Engineer: Let's begin with the two chains. The target is the small ribosomal subunit protein uS4, possibly just one domain of it.
Target sequence: MGDPKKPKKKYKGPRHPWQKQRLEEERELRQLYGYKNKKELWKMESILRRYRAQARRLIGARTKEAEKEKKQLLDSLYRLGFLEKDAKLDDVLSLTIKDIMERRLQTMLFRKKLANSIKHARQLITHGHVIVGEKVITSPSFLVPRAMENKIRVRKVGG
Starting minibinder: GEIEKVKEKKKKVVEKVEELLNSEEFKKMTKLQVLNAAIDKIFPLAEGHVSSAQEKQIEKMYKKSKSKEEFLKKFKKWASEYLDSKIEELKEQ

Backbone model:
């Protein structure tokens, strides 16, 4: 009788794969979008969750009031730049946190090449160098409406 | 302490699921309405903020389940295991 092999551990990989996946996704998002803390992420996730919750409730509703709310939701998401004009409620449910994050002023400044990096974009905004429409916006988390996406400028120091 | 707070959250989640399963309201709910309750009302008892990853996991259980009962039982187990893991992490601190 040879030496018995020790039993393998009962665990097959990480005990909590969804917790590990969450932490990895949060790290990726922080690197991609350059926010400073979890509160900035949680604010954007709360916004997304609110829209998704509304969409889930409206899919099941059939009243005239529900159809009006459906139109209002889709119109709002169009104006915010999250969805297109012909979108349906199923498209709301397909939105991701990345779709929300892409509308942040910090992100758009970088995507439009008005900043050299996502970090540089944040610095320009917080230091008051970024104008949206006619207003200086100093919040990197400002969600840029569709109507304003082509009205983002970086002002020169001294000028 | 922190361990007792997490144990309380687990109790609330389990109680809320069992309360829903035994309710007259549940008999009239669609599978989608049960998903909405799990994400919007029950899981926030366990987690102050529900992340996109957690919502996706709950939706995955919903899609794979054949009935609202099967989904809610899977959800209860999943949420309980999540909170048990938090308790184990706190014990190791």
């Amino acid at each position: 009788m040879g030496d018995p092999k020790k039993p393998k551990k009962k665990y097959k990989g990480p005990r909590h794969p969804w917790q590990k996946q969450r932490l990895e996704e949060e790290r990726e998002l922080r690197q991609l979008y350059g926010y400073k803390n979890k509160k900035e992420l949680w604010k954007m996730e709360s916004i997304l969750r609110r829209y998704r919750a509304q969409a889930r409730r409206l899919i099941g509703a059939r009243t005239k009031e529900a159809e009006k709310e459906k139109k209002q939701l889709l119109d709002s998401l169009y104006r915010l730049g999250f969805l297109e004009k012909d979108a349906k409620l199923d498209d709301v449910l397909s939105l991701t946190i990345k779709d929300i994050m892409e509308r942040r002023l910090q992100t758009m400044l970088f995507r439009k090449k008005l900043a050299n990096s996502i970090k540089h974009a944040r610095q320009l905004i917080t230091h008051g160098h970024v104008i949206v429409g006619e207003k200086v916006i100093t919040s990197p988390s400002f969600l840029v409406p569709r109507a304003m996406e082509n009205k983002i400028r970086v002002r020169k120091v001294g000028g | 302490g922190e361990i007792e707070k997490v144990k309380e959250k687990k109790k609330k989640v389990v109680e809320k699921v069992e309360e829903l399963l035994n309710s007259e309201e549940f008999k009239k709910m669609t599978k989608l309405q049960v998903l909405n309750a799990a994400i919007d009302k029950i899981f926030p008892l366990a987690e102050g903020h529900v992340s996109s990853a957690q919502e996706k996991q709950i939706e995955k259980m919903y899609k794979k389940s054949k009935s609202k009962e099967e989904f809610l039982k899977k959800f209860k187990k999943w949420a309980s295991e999540y909170l048990d893991s938090k308790i184990e992490e706190l014990k190791e601190q």
How does the starting design sit on the target?

Analyst: Its third, fourth and fifth helices, plus the loop between the third and fourth, face a target surface rich in arginine. In the model, the binder's Asn36, Ile39 and Asp40 gather around the target's Arg56. Glu47 in the loop forms a salt bridge with Arg22, and His49 sits against Trp42 and Glu45. On the fourth helix, Glu55 pairs with Arg52 and Arg56, and Glu59 with Arg52. Gln57, Trp78 and Tyr82 rest on the target's Trp18. All of this is computed, not measured: the structures are models, and the changes in binding come from a model that scores predicted interfaces.

Engineer: Take I39E, on the third helix. Does it make the binder bind the target better?

Analyst: No, it is predicted to bind worse, so the working design stays as it is. Ile39 packs against the target's Arg56, and its backbone hydrogen-bonds to Arg49. With Glu39 the model gives no clear placement for the side chain, so there are no new contacts to read. An acid might be expected to suit two arginines, and the contacts don't explain why it fails to help.

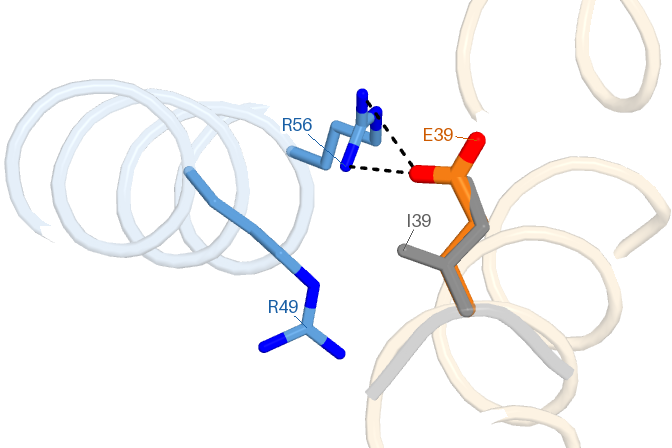
Close-up of I39E, with the old side chain in gray, the new one in orange and the target's Arg49 and Arg56 in blue. The close-ups each come from a single predicted structure, whose polar contacts are dashed; the description keeps to bonds found in a majority of the models.

Engineer: Now A53K, on the fourth helix. Is the binder likely to become stickier toward the target?

Analyst: Yes, it is predicted to be stickier, and A53K is carried forward. Ala53 makes only marginal contact with the target's Arg22 and Glu25. Lys53 forms a salt bridge with Glu25, and opposite charges probably account for some of the gain. Nearby, the binder's Glu55 also picks up Arg49, while His49 loses its hydrogen bond to Glu45.

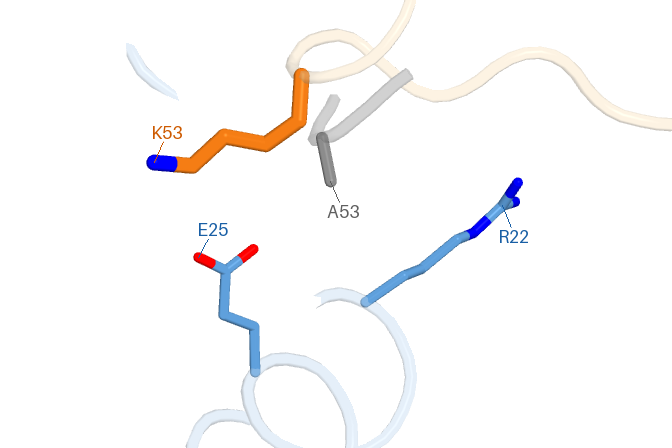
Close-up of A53K, with the target's Arg22 and Glu25.

Engineer: Next is W78E, on the fifth helix. Does this variant weaken or strengthen the association with the target?

Analyst: It strengthens it, by prediction, and W78E joins the working design. Once A53K is in place, Trp78 no longer holds a steady contact with the target. Glu78 hydrogen-bonds to His16 through both side chain and backbone, and also lies against Trp18. A likely reason is that a polar, acidic side chain finds a partner in His16 that tryptophan lacked. Phe43 and Ile58 now pack on Trp18 as well. Lys53 gives up its salt bridge with Glu25 and rests on Gln21 instead.

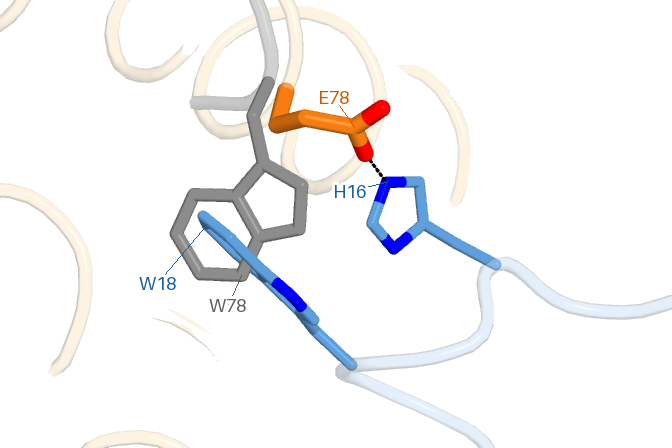
Close-up of W78E, with the target's His16 and Trp18.

Engineer: Consider a pair: E47R in the loop and E92D near the end of the fifth helix. Is the interaction likely to be reinforced?

Analyst: No, it is predicted to be left about as it is, and neither substitution is kept. Glu47 has a salt bridge with the target's Arg22; Arg47 puts a like charge there instead, and Gln54 loses its hydrogen bond to the same arginine. Glu92 only grazes Lys12, and Asp92 has no lasting contact. Losses like these might be expected to cost something, so the contacts don't account for the flat result.

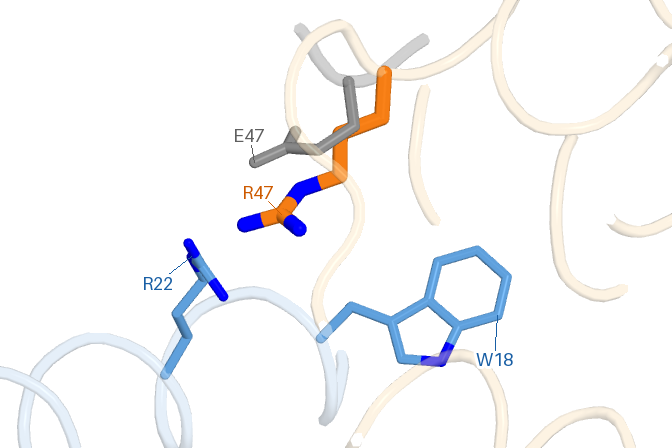
Close-up of E47R, with the target's Trp18 and Arg22.

Engineer: What about K86Y, on the fifth helix? Is binding better after it, or not?

Analyst: Not better; it is predicted to be worse, and Lys86 stays. Neither side chain does much directly: Lys86 brushes Gln19, and Tyr86 brushes Gln19 and Arg22. The larger shift is around Arg22, which loses its salt bridge with Glu47 and its hydrogen bonds from Gln54 and the backbone of His49. Tyr82 gains a hydrogen bond to Arg22, and Glu55 a salt bridge with Arg56. Perhaps the bulky ring disturbs Arg22's polar partners.

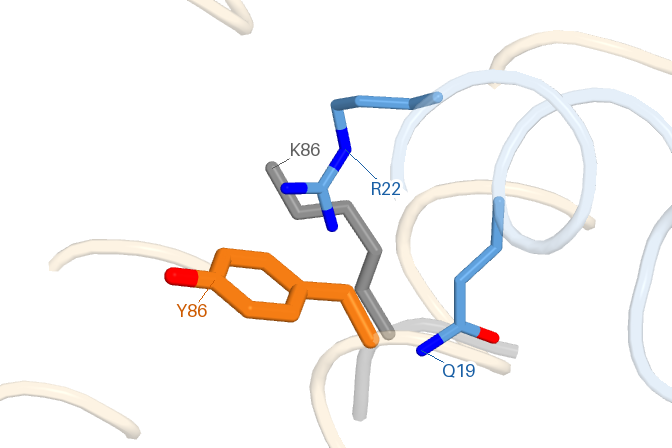
Close-up of K86Y, with the target's Gln19 and Arg22.

Engineer: Another pair: G48K in the loop and Q54I on the fourth helix. Does the binder bind the target better with both?

Analyst: Yes, much better by prediction, and both are carried forward. Gln54 hydrogen-bonds to the target's Arg22 and packs on it. Ile54 gives up that bond but packs on both Trp18 and Arg22. Neither Gly48 nor Lys48 has a steady contact. A greasy side chain suits the face of a tryptophan, which may be part of the gain, but the two substitutions arrive together and the credit can't be divided. Tyr82 also gains a hydrogen bond to Arg22, while Phe75 leaves Trp18.

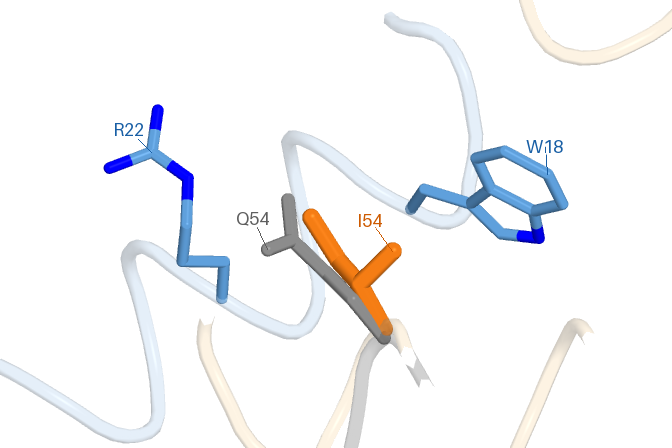
Close-up of Q54I, with the target's Trp18 and Arg22.

Engineer: Then H49Y, in the same loop. Is it likely to make the binder stickier?

Analyst: No, it is predicted to be less sticky, so His49 remains. Both His49 and Tyr49 pack on the target's Trp42, one aromatic ring replacing another. No other contact changes, so the listed contacts give no reason for the loss.

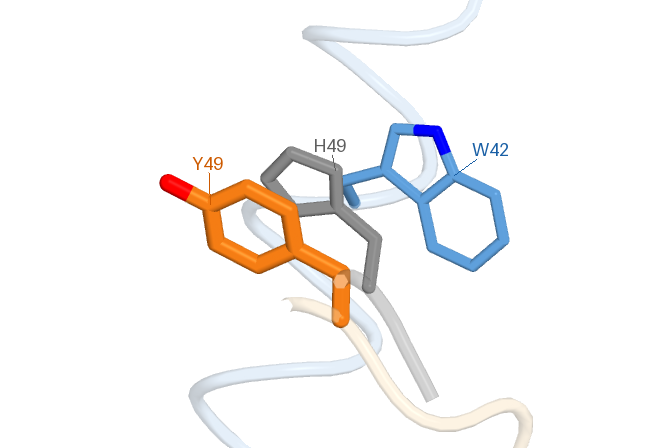
Close-up of H49Y, with the target's Trp42.

Engineer: A79L sits on the fifth helix, facing Trp18. Does it weaken or strengthen the association?

Analyst: It weakens it, and by a large predicted margin; Ala79 stays. Ala79 lightly touches Trp18, whereas Leu79 packs on it. Yet Ser52 loses its hydrogen bond to Glu45, Lys53 its packing on Gln21, and Gln57 its hydrogen bond to Gln21. Glu55 does gain a salt bridge with Arg56. My inference is that the larger side chain crowds this spot and costs the fourth helix its contacts.

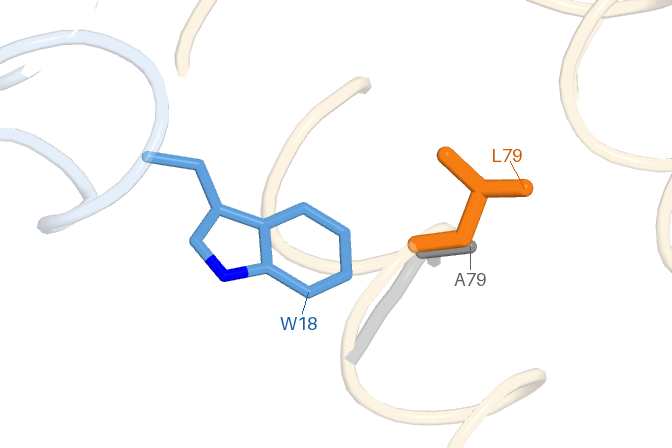
Close-up of A79L, with the target's Trp18.

Engineer: Try F43Y on the third helix with E89N on the fifth. Is the interaction likely to be reinforced by the two together?

Analyst: No, it is likely undermined, according to the prediction, and neither is kept. Phe43 and Tyr43 both pack on Trp18. Glu89 has a salt bridge with the target's Arg15 and a hydrogen bond to Gln19; Asn89 keeps only the hydrogen bond. Losing the negative charge opposite Arg15 is a plausible cause, though F43Y can't be cleared. Ser51 also stops packing on Arg22, and the backbone of His49 gains a hydrogen bond to it.

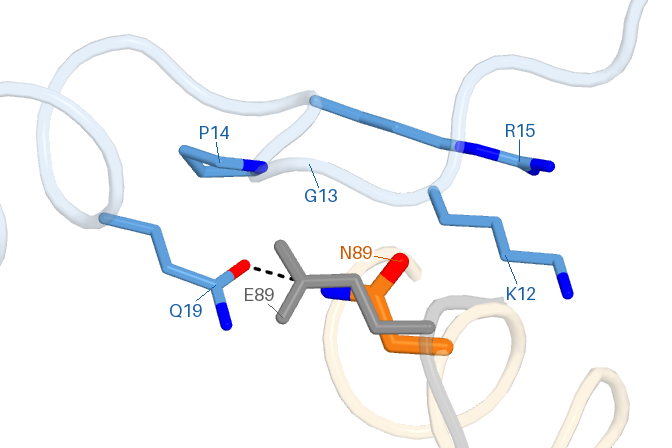
Close-up of E89N, with the target's Lys12, Gly13, Pro14, Arg15 and Gln19.

Engineer: Here is L32R, on the third helix, together with A79L again. Is binding better, or not?

Analyst: Not better: the prediction is far worse, and the working design is unchanged. Leu32 lies at the edge, just reaching Arg56, Ile59 and Gly60, while Arg32 packs on Ile59. Leu79 again packs on Trp18, and again Ser52 loses Glu45 and Lys53 loses Gln21. Since A79L alone is also far worse, it may explain most of this; L32R by itself remains unjudged.

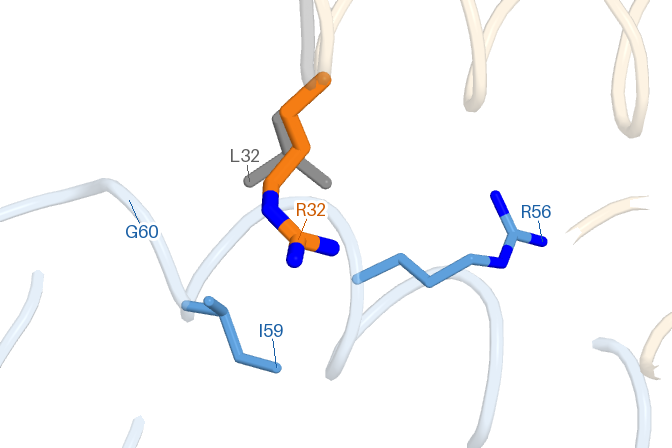
Close-up of L32R, with the target's Arg56, Ile59 and Gly60.

Engineer: On to K56Q, on the fourth helix. Does it make the binder bind better?

Analyst: No, binding is predicted to stay about the same, and Lys56 is retained. Lys56 packs on the target's Arg52 despite the like charge, and its side chain hydrogen-bonds to the backbone of Leu95. Gln56 has no steady contact, and Ile54 no longer packs on Arg22. Relief from the repulsion may offset what is lost.

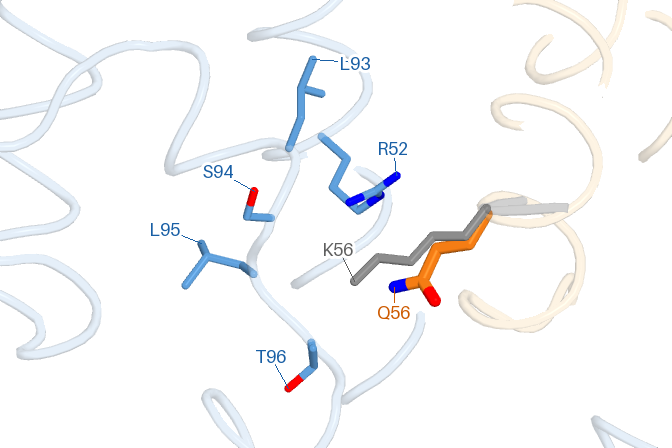
Close-up of K56Q, with the target's Arg52, Leu93, Ser94, Leu95 and Thr96.

Engineer: One position earlier, E55V. Is the binder likely to be stickier with it?

Analyst: No, it is predicted to be much less sticky, and Glu55 stays. Glu55 packs on the target's Arg49 and forms a salt bridge with Arg52. Val55 has no lasting contact, and Lys56 loses both Arg52 and the backbone of Leu95. A backbone hydrogen bond from Lys48 to Arg49 is the only gain. Most likely, an uncharged side chain can't replace an acid between arginines.

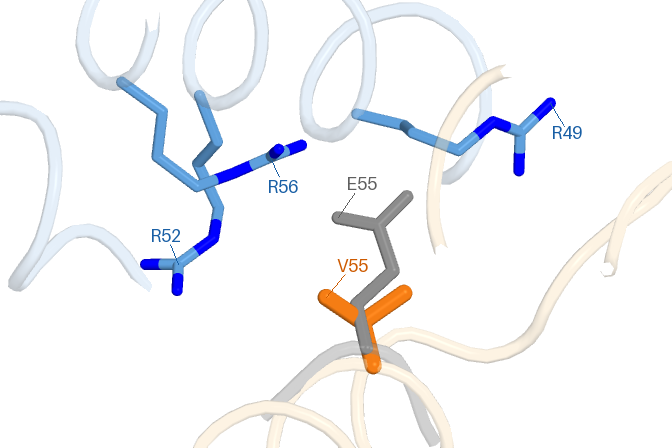
Close-up of E55V, with the target's Arg49, Arg52 and Arg56.

Engineer: Back to the third helix: I39Q, paired with E92T on the fifth. Does this variant weaken or strengthen the association?

Analyst: It weakens it, by prediction, and neither substitution is adopted. Ile39 and Gln39 both pack on Arg56. Glu92 skims Tyr11 and Lys12, and Thr92 has no steady contact. Glu59 loses its salt bridge with Arg56, and Lys56 its hydrogen bond to the backbone of Leu95. Those losses may matter, but the pair leaves open which substitution is responsible.

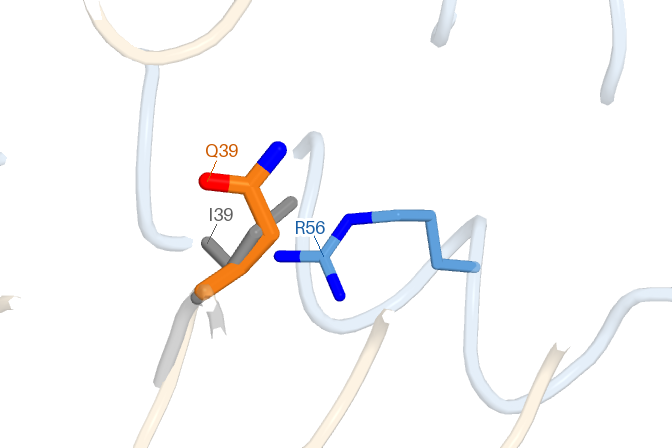
Close-up of I39Q, with the target's Arg56.

Engineer: K56R keeps the positive charge on the fourth helix. Is the interaction likely to be reinforced?

Analyst: No, it is likely left as is, the prediction says, so Lys56 remains. Like Lys56, Arg56 of the binder sits near the target's Arg52 and hydrogen-bonds to the backbone of Leu95. It packs on Thr96 rather than on Arg52. With charge and hydrogen bond both preserved, little change is reasonable.

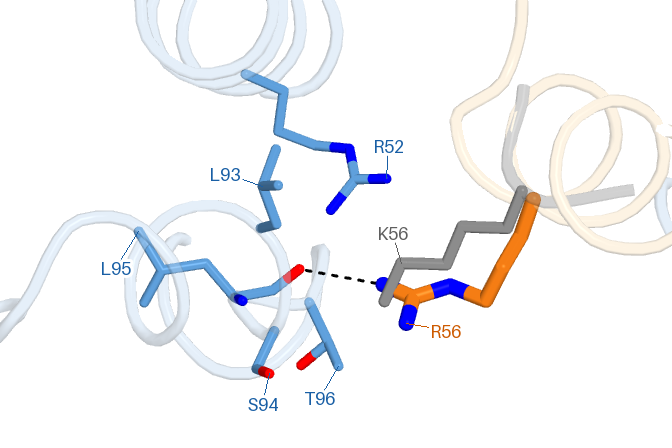
Close-up of K56R, with the target's Arg52, Leu93, Ser94, Leu95 and Thr96.

Engineer: And K56V with E89D, on the fourth and fifth helices? Is binding better, or not?

Analyst: Not better; it is predicted to be about unchanged, and the working design stands. Val56 just touches Arg52, losing the hydrogen bond to Leu95's backbone. Asp89 keeps Glu89's salt bridge with Arg15 and hydrogen bond to Gln19, and adds packing on Lys12. Keeping the acid opposite Arg15 may be why the pair costs little.

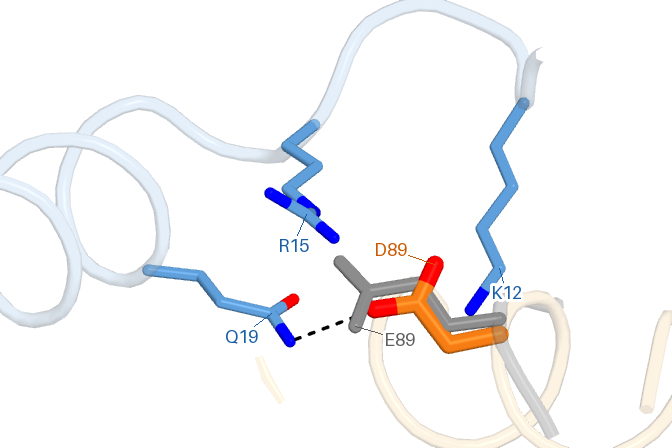
Close-up of E89D, with the target's Lys12, Arg15 and Gln19.

Engineer: Which design is the overall best, then?

Analyst: The one carrying A53K, W78E, G48K and Q54I, predicted to bind far better than the starting design.
Best design: GEIEKVKEKKKKVVEKVEELLNSEEFKKMTKLQVLNAAIDKIFPLAEKHVSSKIEKQIEKMYKKSKSKEEFLKKFKKEASEYLDSKIEELKEQ

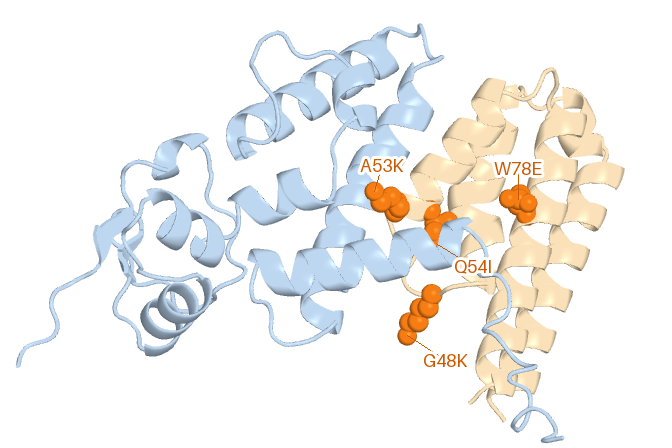
The whole final complex, with the target in pale blue, the binder in pale orange and the side chains that differ from the start as orange spheres.

Engineer: What does this target want from a binder?

Analyst: The predictions favor acids facing its arginines. Glu55 is the clearest case, since valine there is far worse. Glu89 fits the same idea: aspartate is tolerated alongside K56V, while asparagine alongside F43Y is worse. Asp40 and Glu59 also pair with arginines but are untested. The rule has limits, because I39E is worse and E47R, with E92D, changes little.

Around Trp18, the predictions favor a snug fit. Position 79 wants a small side chain, as leucine is far worse there. Isoleucine at 54 looks favorable, though it came with G48K. Glutamate at 78 beats tryptophan, with His16 as its partner, and lysine at 53 beats alanine.

Keep Ile39, His49 and Lys86, where the replacements tried are predicted to be worse, though I39Q was tested only alongside E92T. Position 56 is forgiving: glutamine and arginine each change little, and so does valine paired with E89D. What to avoid is extra bulk at 79, loss of the acid at 55, and the assumption that one more contact always improves the predicted binding.